# Tuning a nanobody against ribosomal protein uS10c

The starting design is a 125-residue nanobody that sits across a helix and a strand of its target, small ribosomal subunit protein uS10c from the PX clade.

Target sequence: MSNEKIRITLQSFNHLVLNECCKKISDVLTGEKSVLKIAGPISFPTKKRSYCVLRSPHVNKDSREQFEIRRYKKIIDIESNSKEIVNVLLSLDLSPGVSTELYNYK

Starting nanobody: QVQLVESGGGLVQAGGSLRLSCAASGFDERIFRMAWFRRAPGKEREFVAAIIVLIDRTYYADSVKGRFTISRDHAKNTVSLQMNSLRPEDTAVYYCAADLRLRIRNLGLTDADYWGQGTRVTVSA

In silico complex, binder last:
């Protein structure tokens, strides 16, 4: 008997929206009988991009400004005895501010 | 090395049929979605059909619904596109595409991770 191992990857620039989405997915998965194991949500290190911009036409050390843009990432790994769990996940109404991807993991 | 190889293109009269095939090889991970796109001369690439491999769920562009059928061979990493009732506007280079991940909201209707070199289909009036 072969189970399906699926990783759900969630990413967002908004930490609160990401957490709400993860909770919604976890609640749905907990209610599914075909889901045998749930691991996560597991937080990955925040991906940061730093930018250095000039704020004025004449430059001194205090005119430098650095921005951080943070992208939050979480995963949920599941093991299911039914491939129909993919249809359940596809039917979810998820926030447009969260990128959600599925793939089979080993 | 990863490879997608299309076959089955050719010249056919309007109202005729063709069956395209795409073989995938060299992938270390399971392919989650396979798709067909096409590009007519002077036009942008457009989505034609896709299949979510694990569940055999299919999607079609409105312009081909009811005429084209995407299917796959479960024993092989191959996907086929049966094209019936062909029209001159179906003339294009048809590309096989594959993704290792499935985006839930977007389904990837405009792009893909891996592409074949394409096979030409010409539909004469």

Numbering is sequential along each chain and follows no antibody scheme. CDR3 runs beside the target strand, with binder L102 and I104 making backbone hydrogen bonds to target L102 and T100, respectively. CDR2 leans on the helix around target K83, V86 and N87, while CDR1 reaches target Y103 and N104.

All structures and binding changes here come from a prediction model and its scoring of each interface, not from measurement. Each variant is built on the best design so far, called the template.

## 1. What does D28G do in CDR1?

The variant is level with the template by the score. Binder D28 makes a backbone hydrogen bond to target K106, whereas glycine has no lasting contact. That bond appears dispensable, and the template keeps D28.

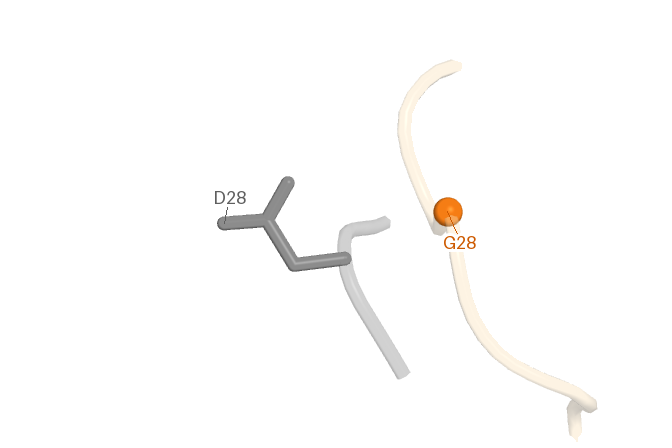
D28G, with no target residue near enough to draw; close-ups show old side chains in gray, new ones in orange and target residues in blue. Here and below, any dashes link polar atoms that lie close in one sampled model; a bond that most other predictions lack is treated as absent in the text.

## 2. How does R101L fare in CDR3?

It is far inferior by the score and is dropped. Binder R101 lies against target Y103, and with leucine the model cannot place the nanobody reliably. Arginine's reach or charge may matter beside that aromatic ring, though no dependable structure confirms it.

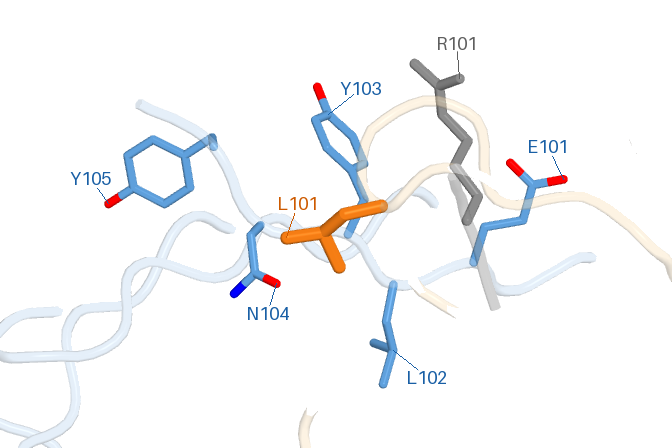
R101L laid onto the template's pose, beside target E101, L102, Y103, N104 and Y105.

## 3. What happens with F32M in CDR1?

By the score, F32M is superior, and it joins the template. Phenylalanine touches target V86, L102, Y103 and N104. Methionine keeps only target L102 and Y103, while binder I55 gains contact with target N87. A flexible side chain may let the neighboring loop settle against the helix, but the contacts alone do not explain the gain.

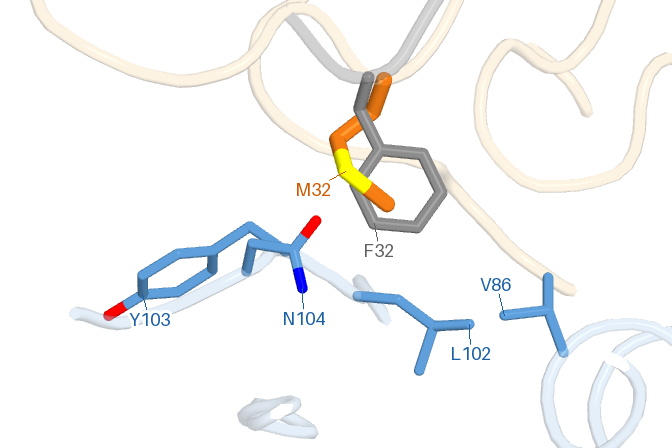
F32M beside target V86, L102, Y103 and N104.

## 4. What do M32G, I55L and L102A do together?

The combination is far inferior by the score, so none is kept. In the template, binder M32 meets the target strand, binder I55 rests on the helix, and binder L102 bridges the two at target L90 and L102. The variant has no reliable placement. Stripping back two hydrophobic side chains and reshaping a third plausibly removes too much support, but the blame cannot be divided.

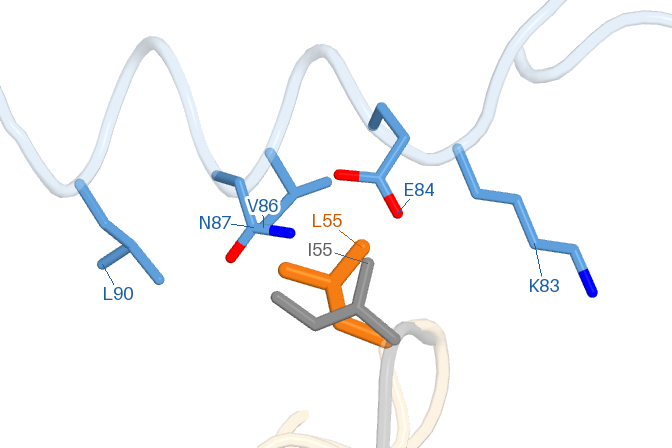
I55L laid onto the template's pose, near target K83, E84, V86, N87 and L90.

## 5. What about M32I, R57L and R101W?

This variant also proves far inferior by the score and is discarded. The mutations alter binder M32 against target L102 and Y103, R57 in CDR2 with its hydrogen bond to target N87, and R101 against target E101 and Y103. The model finds no convincing arrangement. Losing R101 could be enough, as R101L suggests, though it is not isolated here.

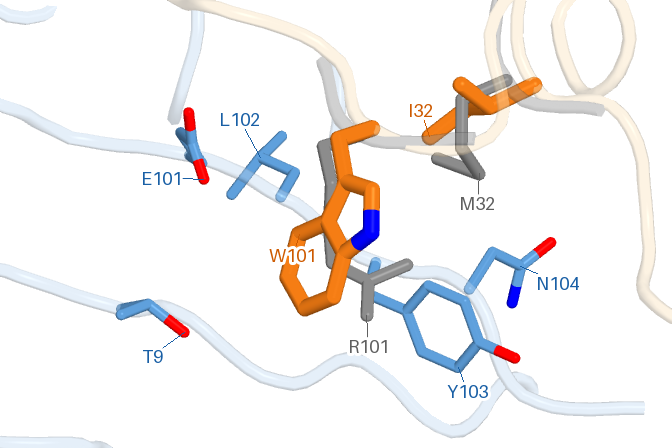
R101W and M32I with target T9, E101, L102, Y103 and N104.

## 6. What does L100W change in CDR3?

The score is essentially unchanged, and L100 stays. Leucine only grazes target L102 and Y103. The larger tryptophan rests against target Y103, and binder R101 gains a salt bridge to target E101, yet these additions bring no clear gain in predicted binding.

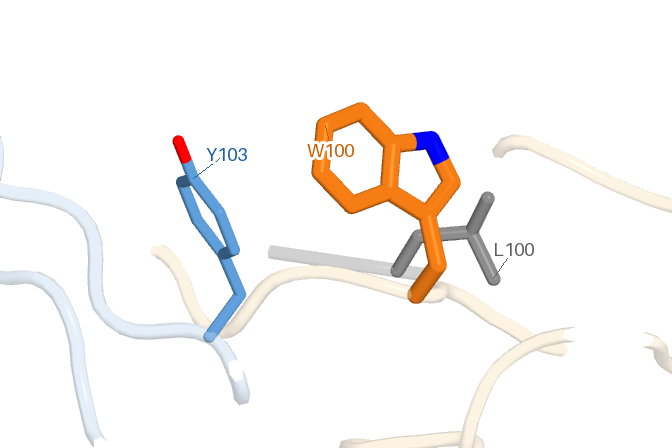
L100W next to target Y103.

## 7. How does R30V play out in CDR1?

It is neither superior nor inferior by the score, so R30 remains. Arginine forms a salt bridge with target E4 and both touches and hydrogen-bonds to target N104, but it also sits near the positive charge of target K83. Valine keeps just the close contact with N104. The lost attraction and the relieved repulsion may roughly cancel.

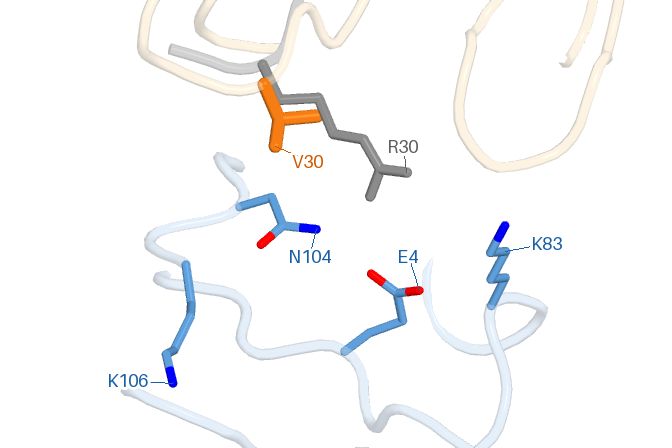
R30V among target E4, K83, N104 and K106.

## 8. What follows from I104A in CDR3?

Alanine is inferior by the score and is not kept. Binder I104 nestles among target L89, L90, T100 and L102, a largely hydrophobic patch between helix and strand. Alanine preserves the backbone hydrogen bond to target T100 but loses the packing, which suggests that the side chain contributes in its own right.

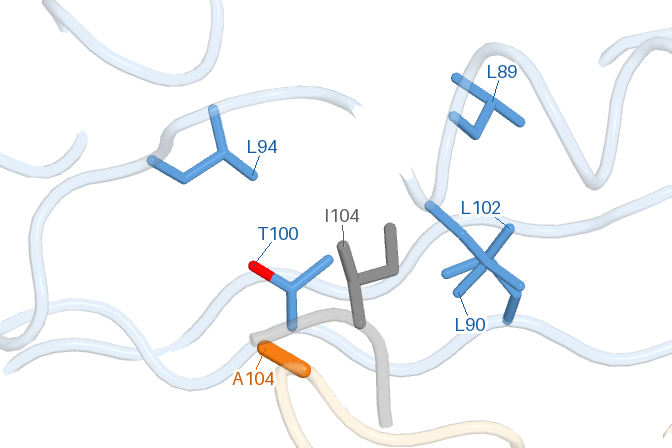
I104A with target L89, L90, L94, T100 and L102.

## 9. And what about I104L?

This mutation is superior by the score and enters the template. Leucine retains isoleucine's contacts and backbone bond, and also reaches target L94. The two side chains are the same size, but leucine branches farther from the backbone, a shape that seems to fit this leucine-rich patch more fully.

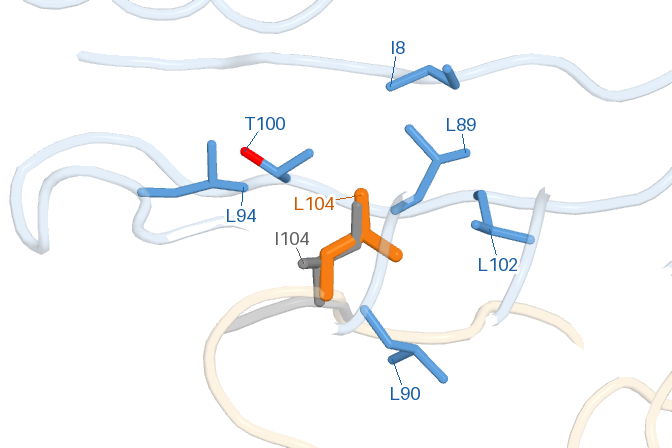
I104L with target I8, L89, L90, L94, T100 and L102.

## 10. What does R30G do in CDR1?

The result is inferior by the score, and R30 stays. Glycine gives up the salt bridge to target E4 and only brushes target N104. Valine also lacks that bridge at no apparent cost, so the likelier causes are the weakened N104 contact or the extra flexibility that glycine gives a loop.

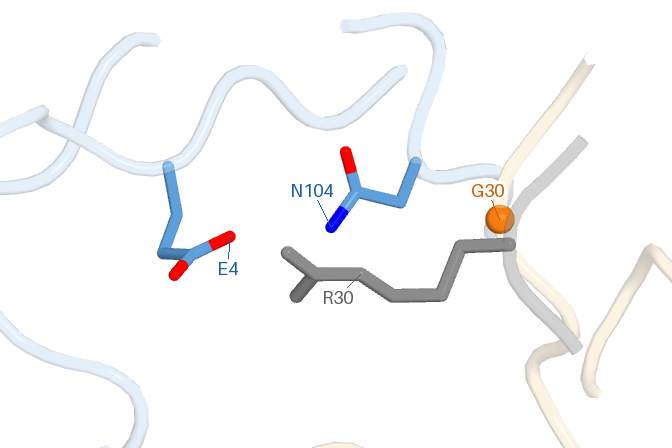
R30G near target E4 and N104.

## 11. How do I52V, L54M and R105N fare together?

They are superior by the score, and all three are carried forward. In CDR2, V52 keeps isoleucine's contact with target L90, while M54 extends leucine's contact with target K83 to E4 and V86.

In CDR3, R105 touches target P96 and hydrogen-bonds to the backbone of target L94. N105 instead bonds to the backbone of target S95, V98 and T100, a role that suits a short amide able to both donate and accept hydrogen bonds. Binder L102 also picks up contact with target L90. Any of these changes could contribute to the gain.

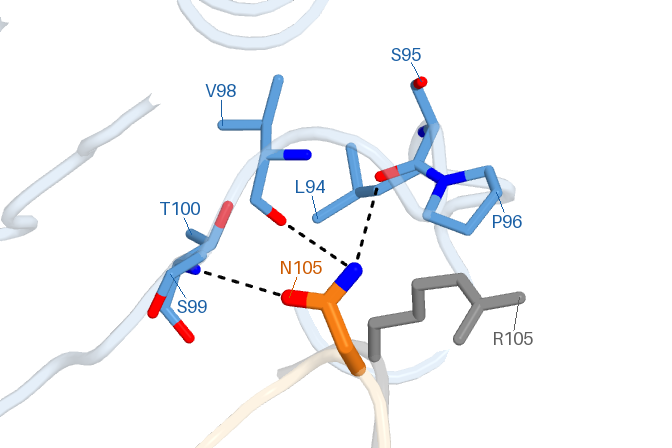
R105N beside target L94, S95, P96, V98, S99 and T100.

## 12. What is the effect of L102S in CDR3?

By the score, serine is far inferior, so the template keeps leucine. Serine still touches target L102 and holds the backbone bond to it, but loses target L90. New contacts elsewhere, including binder R57 with target L90, do not compensate. A small polar group is probably a poor match for the space between two target leucines.

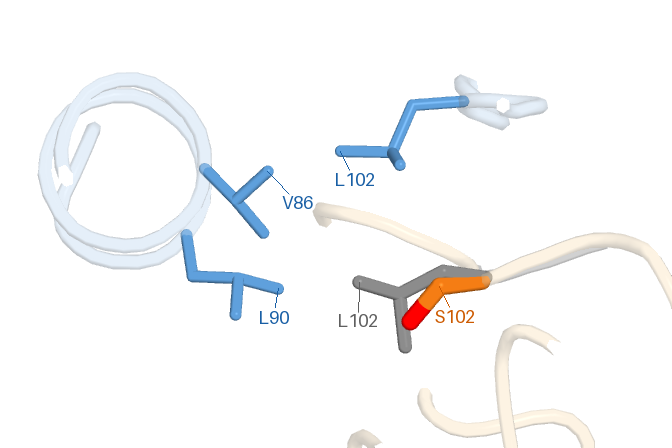
Binder L102S with target V86, L90 and L102.

## 13. Where do R30N, V52I and N105R lead?

The variant roughly ties with the template by the score and is not adopted. Binder N30 loses the salt bridge to target E4 but stays against target N104 and bonds to its backbone. Binder I52 only skims the helix, and R105 trades asparagine's hydrogen bonds for contact with target P96. Elsewhere, binder M32 and M54 gain strand contacts while binder L102 loses target L90, so gains and losses may offset each other.

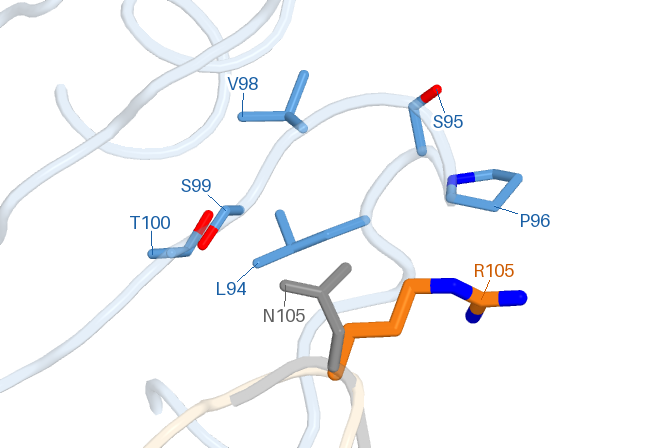
N105R beside target L94, S95, P96, V98, S99 and T100.

## 14. What does I55V do in CDR2?

It scores about the same, and I55 remains. Valine is one carbon smaller but still covers target K83, V86 and N87, so either branched side chain seems adequate on this helix face. Binder R57 loses its hydrogen bond to target N87 with no evident penalty.

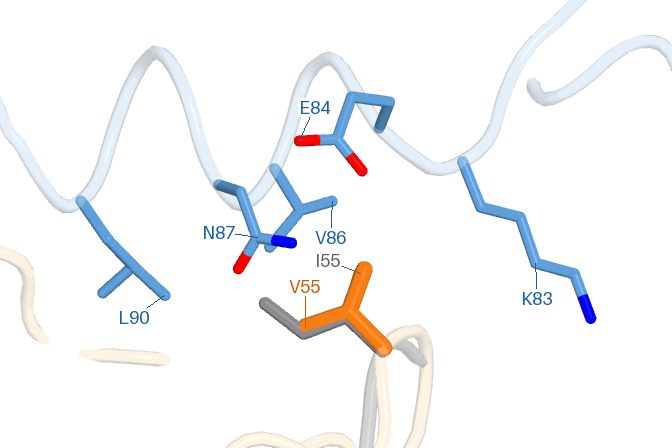
I55V with target K83, E84, V86, N87 and L90.

## 15. What comes of R30A, M54Y and R101F?

Together they are far inferior by the score and are set aside. Binder A30 loses arginine's hold on target E4 and N104, although Y54 hydrogen-bonds to both and keeps methionine's helix contacts. Binder F101 still meets target E101 and Y103, but carries no positive charge to complement the glutamate, and binder R103 stops packing against that same residue. Earlier variants make binder positions 30 and 101 plausible culprits, while tyrosine's own effect is unknown.

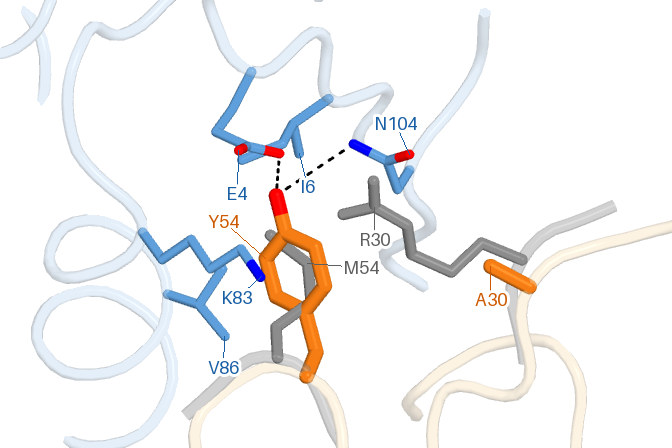
M54Y and R30A with target E4, I6, K83, V86 and N104.

## 16. How about R57Y, R101K and L102Q?

This set is far inferior by the score, leaving the template unchanged. The original residues engage target N87, target E101 and Y103, and target L90 and L102, respectively. The variant's placement is too uncertain to yield contacts. Lysine preserves the charge, but glutamine puts a polar group in a hydrophobic site, echoing L102S without proving that it is the cause.

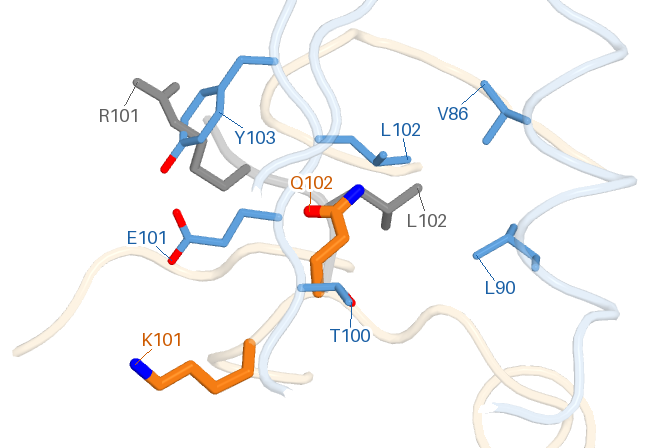
L102Q and R101K laid onto the template's pose, with target V86, L90, T100, E101, L102 and Y103.

## 17. What does M32W bring to CDR1?

Tryptophan is comparable by the score, so M32 stays. In this template methionine touches only target Y103. Tryptophan adds target I6, V86, L102 and N104, with a hydrogen bond to the last, and binder R101 gains a salt bridge to target E101. Binder R30, however, no longer packs against N104. The contacts do not clearly explain why the broader footprint brings no advantage.

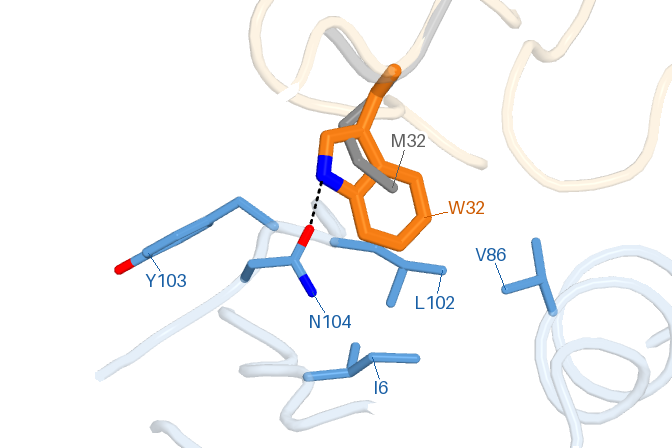
M32W with target I6, V86, L102, Y103 and N104.

## What the target wants from a binder

The best design is variant 11, which carries F32M, I52V, L54M, I104L and R105N. It is far superior to the start by the score, and its predicted interface is moderately confident.

Final nanobody: QVQLVESGGGLVQAGGSLRLSCAASGFDERIMRMAWFRRAPGKEREFVAAIVVMIDRTYYADSVKGRFTISRDHAKNTVSLQMNSLRPEDTAVYYCAADLRLRLNNLGLTDADYWGQGTRVTVSA

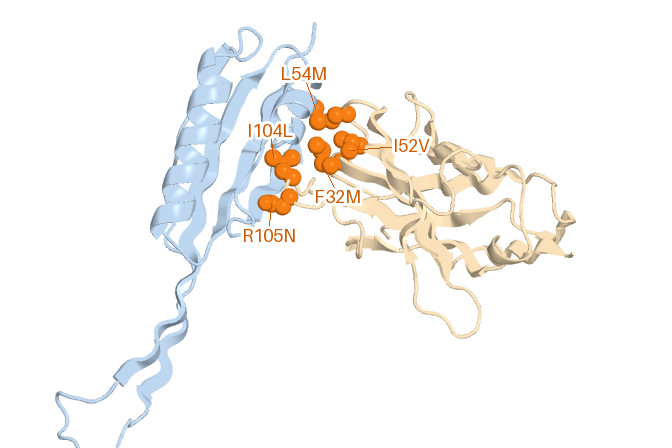
The final complex, with the target in pale blue, the binder in pale orange and side chains that differ from the start as orange spheres.

The predictions favor a CDR3 that pairs with the target strand through its backbone and fills the space between strand and helix with hydrophobic side chains. Leucine is the best residue tried at both binder positions 102 and 104. Beside them, the favored design keeps binder R101 against target E101 and Y103. Binder R103, never mutated, forms a salt bridge to target E101, and binder N105 hydrogen-bonds to the target backbone, though its benefit appears only alongside V52 and M54.

Around this core, the predictions favor hydrophobic CDR2 residues on the helix and a side chain at binder position 30 that reaches target N104, whether charged or not. At binder position 32, methionine is preferred to phenylalanine, and tryptophan does about as well as methionine.

They argue against a small polar residue at binder position 102, alanine at 104 and glycine at 30. Replacing binder R101 also looks risky, since every variant that does so is far inferior by the score, although only leucine is tested alone. Simply adding contacts with a larger side chain does not reliably improve predicted binding.